# Substitutions in an antibody Fv against a Capnocytophaga Fic family protein

Target, a Fic family protein from Capnocytophaga, possibly a single domain: QGVENSRSKTQGVKRQGVKRQGVEKARSNKKEKIIERIIAFCQEPHTLQEIAQELGFSDRYKMKRKYINPLLGDVLQMTSVESKNAPTQKYVVISK

Starting antibody Fv: VH: EVQLVESGGGLIQPGGSLRLSCAASGFTISDSHMSWVRQAPGKGLEWVSVIWIEDETGYADSVKGRFTISRDNSKNTLYLQMSSLRAEDTAVYYCARRPQNGKGYWGQGTMVTVSS VL: DIQMTQSPFTLSASVGDRVTITCRASQSIIILLNWYQQKPGKAPKLLIYAASNLQSGVPSRFSGSESGTDFTLTISSLQPEDFATYYCQQSFDTPYTFGQGTKVEIK

Here is the predicted structure of the unmutated complex.
């Protein structure tokens, strides 16, 4: 199982007396690193399955909700407007 | 031209229920992440809820269990079903299209007043 | 929850001034930050998305930048129509929290 359930799993990193800010920073850093990997991979268009495979996620839809959806419209775009839910839909970094 | 038009606001007593509607035109509502954002009189903006393209939803803690976001793609309309309303829910409620390639849009808002 | 701390809360300025508004996130949000303008009685209007990208139709005197968790909205030469309240919002993680707002008033 990939990093998908990482927020709960990363609580094991900071259990005893760790400030709340430290715990949130650790979770943020993990999510930030995953998003950076997605951005790097999606310099070329890729399907949700290809992204999940590259990053090691077993549940591609949970990965999409947690890591892809926040980026859509800002950093990533879908390559097809007519097939938004199709397994052939691809995601690519928005050109600047 | 993209337009979002909210309706369904009004005066309601605490504990009551109300359904807000947001009629969309100029785009297909199922192709976007859609949000509700509220603003209490004289206060700042507060995110309320989101529905993502694949119909997954998210909520602010202050409304979880009481509010439900949904959409009817055949009517191109977003909804917010509100129940167990409280005085602190008094606000103008906006529907908003999440930004996509510089195409962020907001409706004009509908006022909900919760008062005994 | 990610706290967005906006400053200043109120700013007095004259037409032609360079205006800078700052928003600080309580944790990394990468570049997932929006800036909105709101005039009295009106809905908010998106100015900038992804920290630095101008929304279509927004004048080029508006710009956004970031350094770490500090985000800045700059108006290079304030115009009469720019007197409004400005909000930042992070879109990194739910709840998608807003800053408290900065009211820009005429001096």
């Amino acid at each position: 199982q990939g990093v998908e359930n990482s927020r709960s799993k990363t609580q094991g990193v900071k259990r005893q007396g760790v400030k709340r800010q430290g715990v949130e920073k650790a979770r943020s850093n993990k999510k930030e690193k995953i998003i950076e990997r997605i951005i790097a991979f999606c310099q070329e268009p890729h399907t949700l399955q290809e992204i999940a495979q590259e990053l090691g996620f077993s549940d591609r839809y949970k990965m999409k909700r947690k890591y892809i959806n926040p980026l859509l419209g800002d950093v990533l775009q879908m390559t097809s407007v007519e097939s938004k839910n199709a397994p052939t839909q691809k995601y690519v970094v928005i050109s600047k | 031209e993209v337009q979002l038009v909210e309706s369904g606001g009004g005066l309601i007593q605490p504990g009551g229920s109300l359904r807000l509607s947001c009629a969309a035109s100029g785009f297909t509502i199922s192709d976007s992440h859609m949000s509700w954002v509220r603003q209490a009189p004289g206060k700042g903006l507060e995110w309320v809820s989101v529905i993502w393209i694949e119909d997954e939803t998210g909520y602010a803690d202050s409304v979880k269990g009481r509010f439900t976001i949904s959409r009817d793609n055949s009517k191109n309309t977003l909804y917010l079903q509100m129940s167990s309303l409280r005085a602190e829910d008094t606000a103008v409620y906006y529907c908003a299209r999440r930004p996509q390639n510089g195409k962020g849009y907001w409706g004009q808002g509908t006022m909900v007043t919760v008062s005994s | 929850d990610i706290q967005m701390t906006q400053s200043p809360f109120t700013l007095s300025a004259s037409v032609g001034d360079r205006v800078t508004i700052t928003c600080r996130a309580s944790q990394s949000i990468i570049i997932l930050l929006n800036w909105y303008q709101q005039k009295p009685g009106k809905a908010p209007k998106l100015l900038i998305y992804a920290a630095s990208n101008l929304q279509s139709g927004v004048p080029s005197r508006f710009s956004g930048s970031e350094s770490g968790t500090d985000f800045t909205l700059t108006i290079s030469s304030l115009q009469p129509e720019d007197f409004a309240t400005y909000y930042c919002q992070q879109s990194f993680d739910t709840p998608y929290t807003f800053g408290q707002g900065t009211k820009v008033e005429i001096k």

The light chain faces the target's helical Ser28, Lys31, Glu32 and Ile35, along with Leu71, Asp74 and Val75. The heavy chain covers Lys64, Arg65, Asn69 and Pro70, and loop residues Leu72, Gly73 and Lys84. Numbering is sequential along each chain. All structures and binding outcomes here are computed, not measured. Each step is compared with the working design, the best so far.

## Step 1: heavy-chain D31E and light-chain F92W

Introduced together, D31E and F92W lower the predicted affinity. In the working design, CDR-H1 Asp31 forms a salt bridge with target Lys84, and CDR-L3 Phe92 rests against target Lys31 and Ile35. Both replacements are larger and may fit poorly, but the variant has no reliable pose to confirm this.

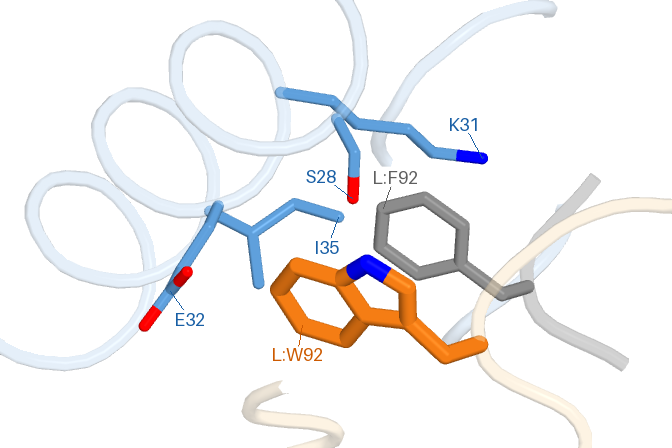
Light-chain F92W near target Lys31, Glu32 and Ile35, with the old side chain gray, the new one orange and target residues blue. Each close-up shows one of several predicted models, with close polar atoms joined by dashes; only those that persist from model to model count as bonds in the text.

## Step 2: light-chain L32S

L32S weakens predicted binding. Leu32 in CDR-L1 lies against target Leu71, and small, polar serine probably cannot replace that hydrophobic contact. The variant's placement is uncertain.

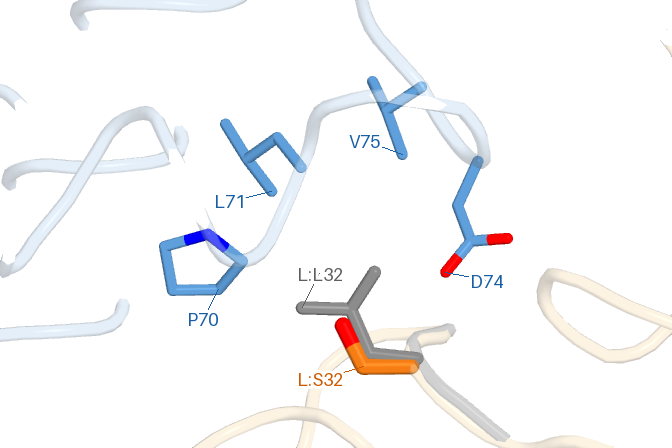
Light-chain L32S near target Leu71, Asp74 and Val75.

## Step 3: heavy-chain I53M and light-chain D93A

After I53M and D93A, the modelled interface is less stable. CDR-H2 Ile53, which touches target Lys84, becomes more flexible, while CDR-L3 Asp93 loses the charge that pairs with target Lys31. No dependable pose emerges, and the effects cannot be separated.

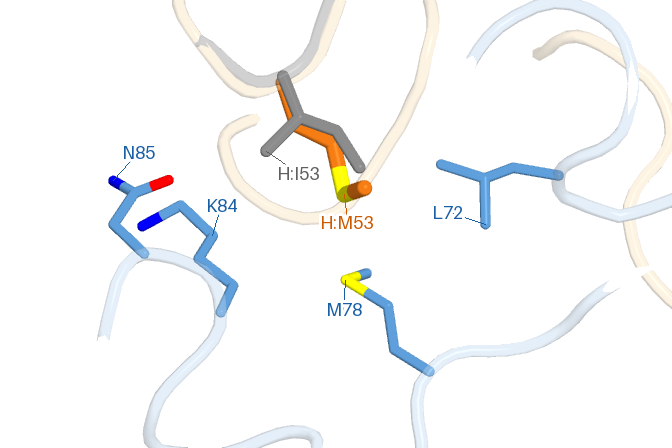
Heavy-chain I53M near target Leu72, Met78 and Lys84.

## Step 4: heavy-chain D31R and light-chain S28L

D31R and S28L leave the predicted hold on the target about as it was. Arg31 gives up the salt bridge to target Lys84 and only grazes Val81. In CDR-L1, Leu28 still contacts target Glu32 but lacks serine's hydrogen bond. Heavy-chain Asn101 also loses its backbone bond to target Gly73. These polar contacts appear dispensable here, but the pair is not kept.

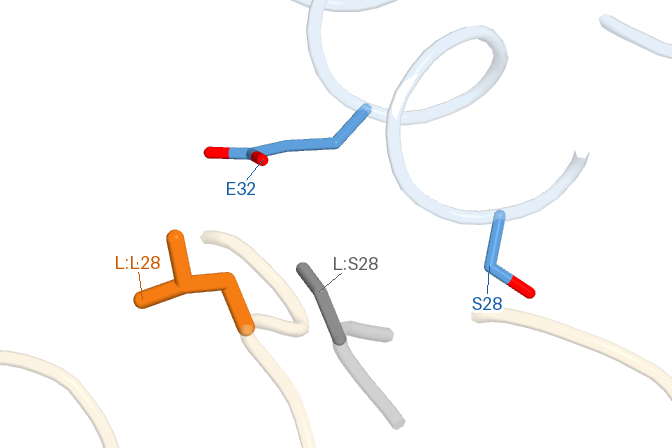
Light-chain S28L near target Ser28 and Glu32.

## Step 5: heavy-chain S30E and light-chain D93Y

With S30E and D93Y, binding drops in the model. Ser30 in CDR-H1 only brushes target Lys84, while tyrosine puts a bulky, neutral ring in place of the acid paired with target Lys31. Without a trustworthy pose, the cause stays open.

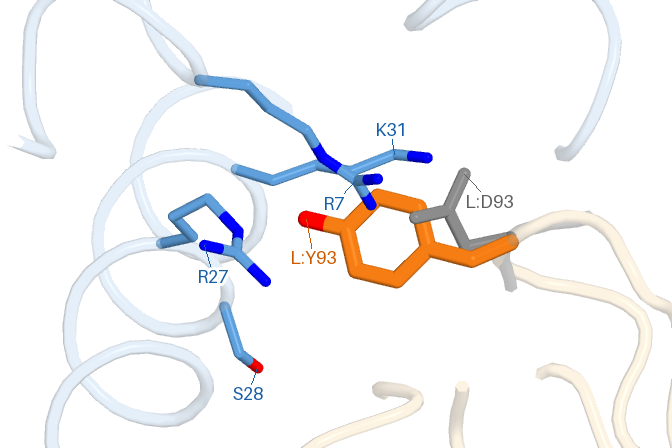
Light-chain D93Y near target Arg27, Ser28 and Lys31.

## Step 6: heavy-chain R98T and light-chain S91Q

R98T and S91Q give a compromised predicted affinity. CDR-H3 Arg98 donates hydrogen bonds to the backbone of target Asn69 and Pro70, and CDR-L3 Ser91 bonds to target Asp74. Threonine lacks arginine's reach and glutamine needs more room than serine, but no reliable pose shows which matters.

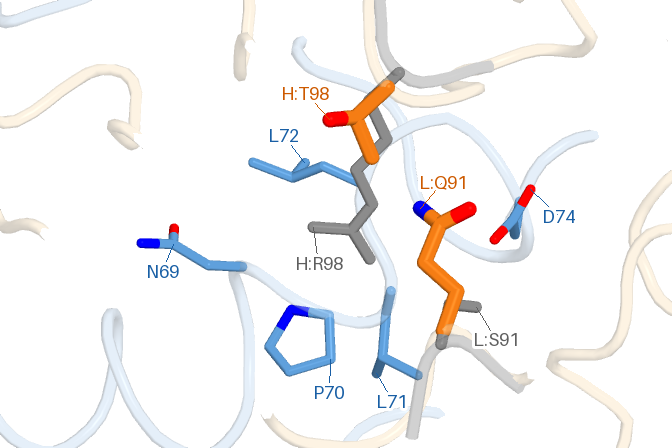
Heavy-chain R98T and light-chain S91Q near target Asn69, Pro70 and Asp74.

## Step 7: heavy-chain S30H and R98S

S30H and R98S are predicted to leave binding roughly as it is. His30 skims target Asn85, and Ser98 makes no lasting contact. The binder shifts: heavy-chain Gln100 moves from target Gly73 to Asp74, and Asn101 gains a backbone hydrogen bond to Asp74. This may offset the missing arginine, so its loss alone need not explain step 6. The starting design stays in place.

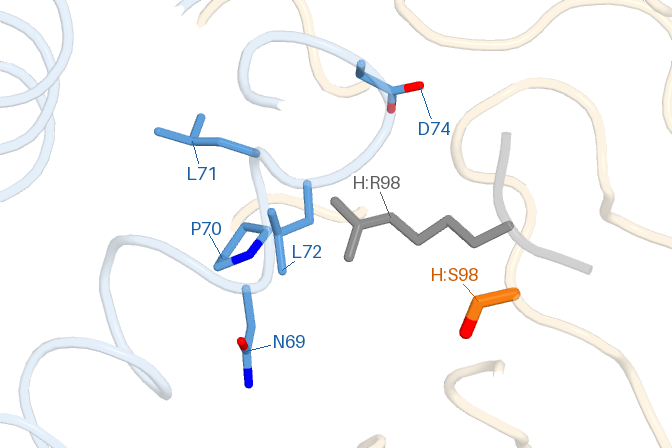
Heavy-chain R98S near target Asn69, Pro70 and Asp74.

## Step 8: heavy-chain I53L and E56Q

The interface after I53L and E56Q, both in CDR-H2, is predicted to be far more stable. Glu56 forms a salt bridge with target Arg65; Gln56 instead hydrogen-bonds to that residue's backbone and to Asn69. An amide can donate hydrogen bonds as a carboxylate cannot, which may suit this helix. Leu53 trades packing on target Lys84 for glancing contacts across Asn69, Leu72, Met78 and Lys84. Heavy-chain Trp52 also gains contact with target Pro70, and light-chain Leu32 with Val75. Neither substitution is isolated, and both enter the working design.

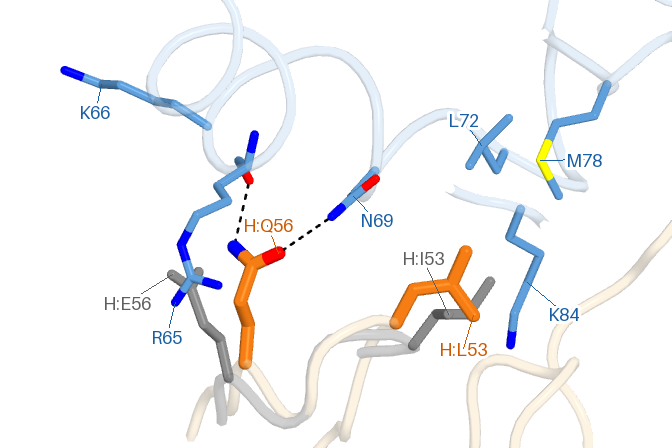
Heavy-chain E56Q and I53L near target Arg65, Asn69, Leu72 and Lys84.

## Step 9: heavy-chain R98M and light-chain S52Y

R98M and S52Y leave the modelled hold much looser. In the working design, Arg98 bonds to the target's Pro70 backbone and pairs with Asp74, while CDR-L2 Ser52 hydrogen-bonds to target Lys96. Methionine offers neither of arginine's interactions, and tyrosine is much bulkier than serine. Either could contribute, as the pose is unresolved.

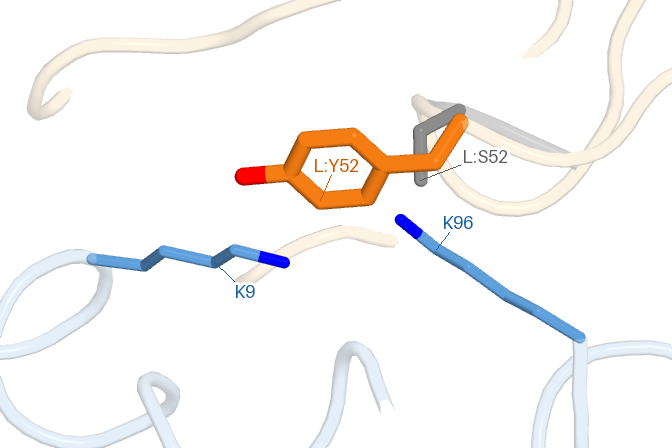
Light-chain S52Y near target Lys9 and Lys96.

## Step 10: heavy-chain P99A

With P99A, computed binding rises. Proline and alanine at this CDR-H3 position both make only marginal contact near target Gly73. Heavy-chain Gln100 moves from target Gly73 to Met78, while Arg98 and Asn101 lose hydrogen bonds to target Pro70 and Gln77, respectively. The contacts do not clearly explain the gain; removing the proline ring may let the loop settle better. P99A is carried forward.

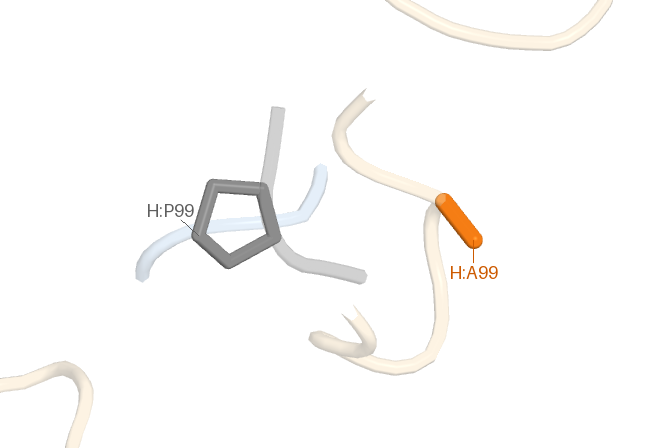
Heavy-chain P99A, with no target residue close enough to be drawn.

## Step 11: heavy-chain S30D and L53A

Introducing S30D and L53A reduces the predicted affinity. Asp30 comes within grazing distance of target Lys84 without forming a salt bridge. Ala53 sits against target Asn69 but loses leucine's light touch on Leu72, and heavy-chain Gln100 leaves target Met78. Reduced hydrophobic cover is a possible cause, though neither substitution is tested alone.

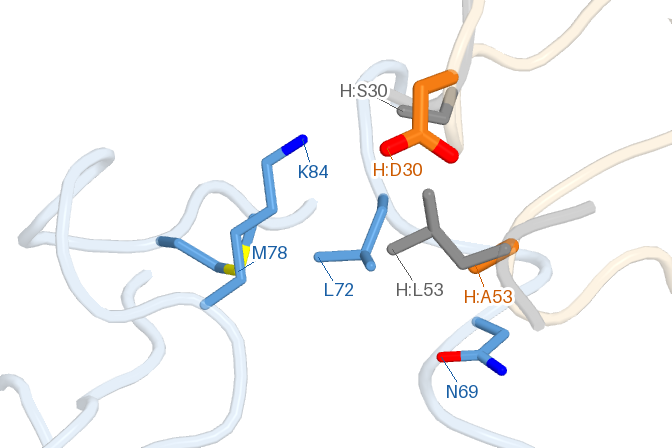
Heavy-chain L53A and S30D near target Asn69, Leu72, Met78 and Lys84.

## Step 12: heavy-chain N101S and light-chain D93S

N101S and D93S have little effect on predicted binding. Like asparagine, Ser101 in CDR-H3 only skirts target Gln77 and Ile94. Ser93 stays near target Lys31 without the salt bridge, so loss of that charge is probably not the whole explanation for steps 3 and 5. The working design is unchanged.

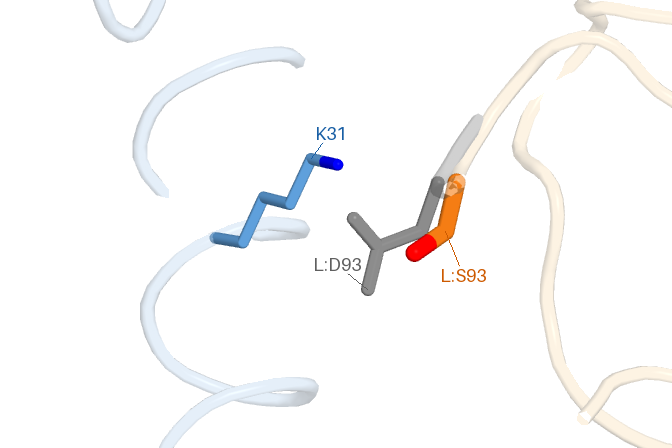
Light-chain D93S near target Lys31.

## Step 13: heavy-chain E54D

After E54D, the computed interface is far less stable. In CDR-H2, Asp54 keeps glutamate's salt bridge to target Lys64 and hydrogen bond to Asn69, but its neighbours suffer. Heavy-chain Trp52 slides from target Pro70 to Asn69, Gln56 loses its hydrogen bonds to target Arg65 and Asn69, and heavy-chain Arg71 approaches the like-charged target Lys84. In this loop, the shorter acid seems to keep its partners at the expense of the surrounding fit.

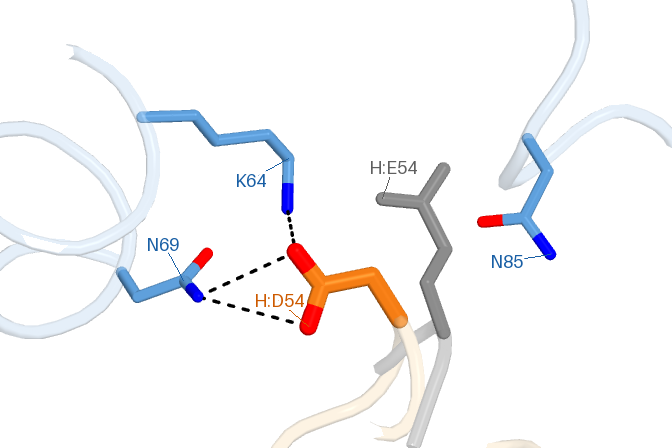
Heavy-chain E54D near target Lys64, Asn69 and Asn85.

## Step 14: heavy-chain G102N and light-chain D93P

G102N and D93P leave the predicted hold far looser. CDR-H3 Gly102 lies just within reach of target Gly73 and Ile94, and Asp93 pairs with target Lys31. Replacing glycine and introducing proline both restrict the backbone, so either loop may be distorted. No reliable pose is available to check.

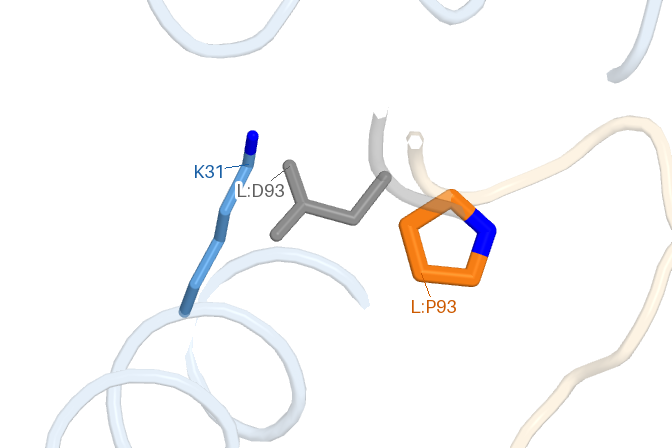
Light-chain D93P near target Lys31.

## Step 15: light-chain L32F

With L32F, modelled binding drops sharply. Phe32 keeps leucine's contacts with target Leu71 and Val75 and adds Ile35 and Asp74, so lost contact is not the cause. The rigid ring may crowd the site or shield the charged Asp74 from water. Together with step 2, this suggests a preference for a medium-sized aliphatic side chain.

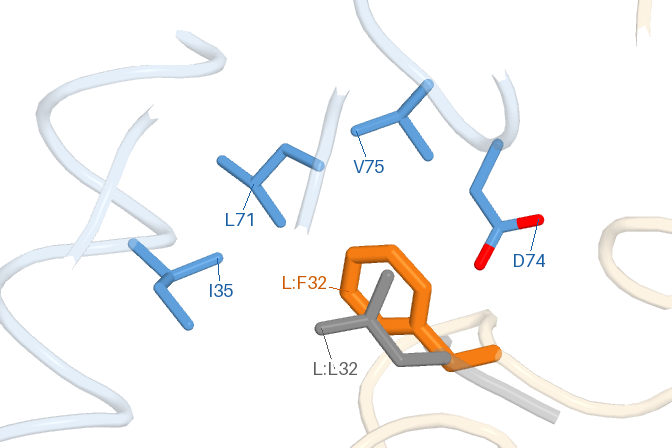
Light-chain L32F near target Ile35, Leu71, Asp74 and Val75.

## Step 16: heavy-chain W52L and E54D

Introduced together in CDR-H2, W52L and E54D improve the predicted affinity. Leu52 keeps tryptophan's contact with target Pro70. Asp54 switches the salt bridge from target Lys64 to Arg65, adds a backbone hydrogen bond to Arg65, and both bonds to and nestles against Asn69. Heavy-chain Arg98 and Asn101 regain hydrogen bonds to the target's Pro70 and Gly73 backbone, although Gln56 loses its bond to Asn69.

This variant differs from step 13 only by W52L, so leucine is responsible for the reversal, perhaps by making room for the shorter acid to approach the helix. W52L without E54D is untested. Both are kept.

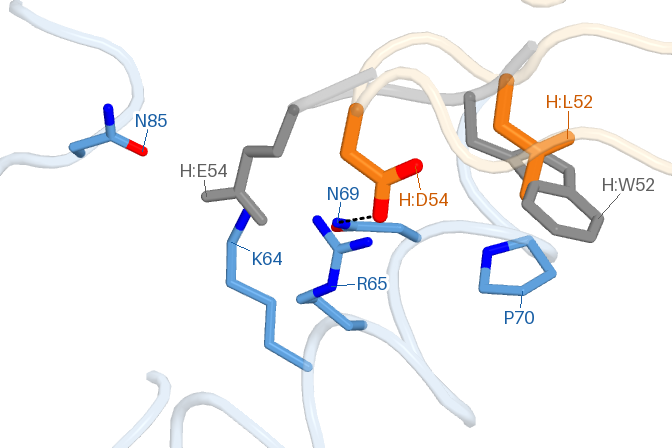
Heavy-chain E54D and W52L near target Lys64, Arg65, Asn69 and Pro70.

## The best design

The best design carries heavy-chain W52L, I53L, E54D, E56Q and P99A with the original light chain. It is predicted to bind far better than the start, with a confidently modelled interface.

Final sequence: VH: EVQLVESGGGLIQPGGSLRLSCAASGFTISDSHMSWVRQAPGKGLEWVSVILLDDQTGYADSVKGRFTISRDNSKNTLYLQMSSLRAEDTAVYYCARRAQNGKGYWGQGTMVTVSS VL: DIQMTQSPFTLSASVGDRVTITCRASQSIIILLNWYQQKPGKAPKLLIYAASNLQSGVPSRFSGSESGTDFTLTISSLQPEDFATYYCQQSFDTPYTFGQGTKVEIK

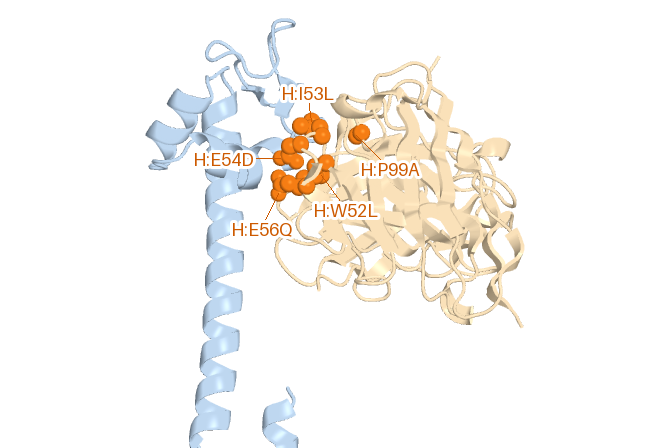
The whole complex, with the target pale blue, the binder pale orange and side chains that differ from the start as orange spheres.

## What the target wants from a binder

The predictions favor a compact CDR-H2 against target Arg65 to Leu72: leucines at heavy-chain 52 and 53 over Pro70 and Leu72, aspartate at 54 for Arg65 and Asn69, and a neutral amide at 56 for the Arg65 backbone. Heavy-chain His33 and Arg98 bond to the target backbone nearby, and alanine is preferred to proline at 99.

On the light chain, the predictions favor Leu32 against target Leu71 and Val75, and the best design retains hydrophobic Ile30 and Phe92 against target Ile35. The salt bridges from heavy-chain Asp31 and light-chain Asp93 remain but appear less critical.

The clearest things to avoid are serine or phenylalanine at light-chain 32 and heavy-chain Asp54 alongside Trp52. Replacing heavy-chain Gly102 or placing proline at light-chain 93 is also suspect, though these are tested only together.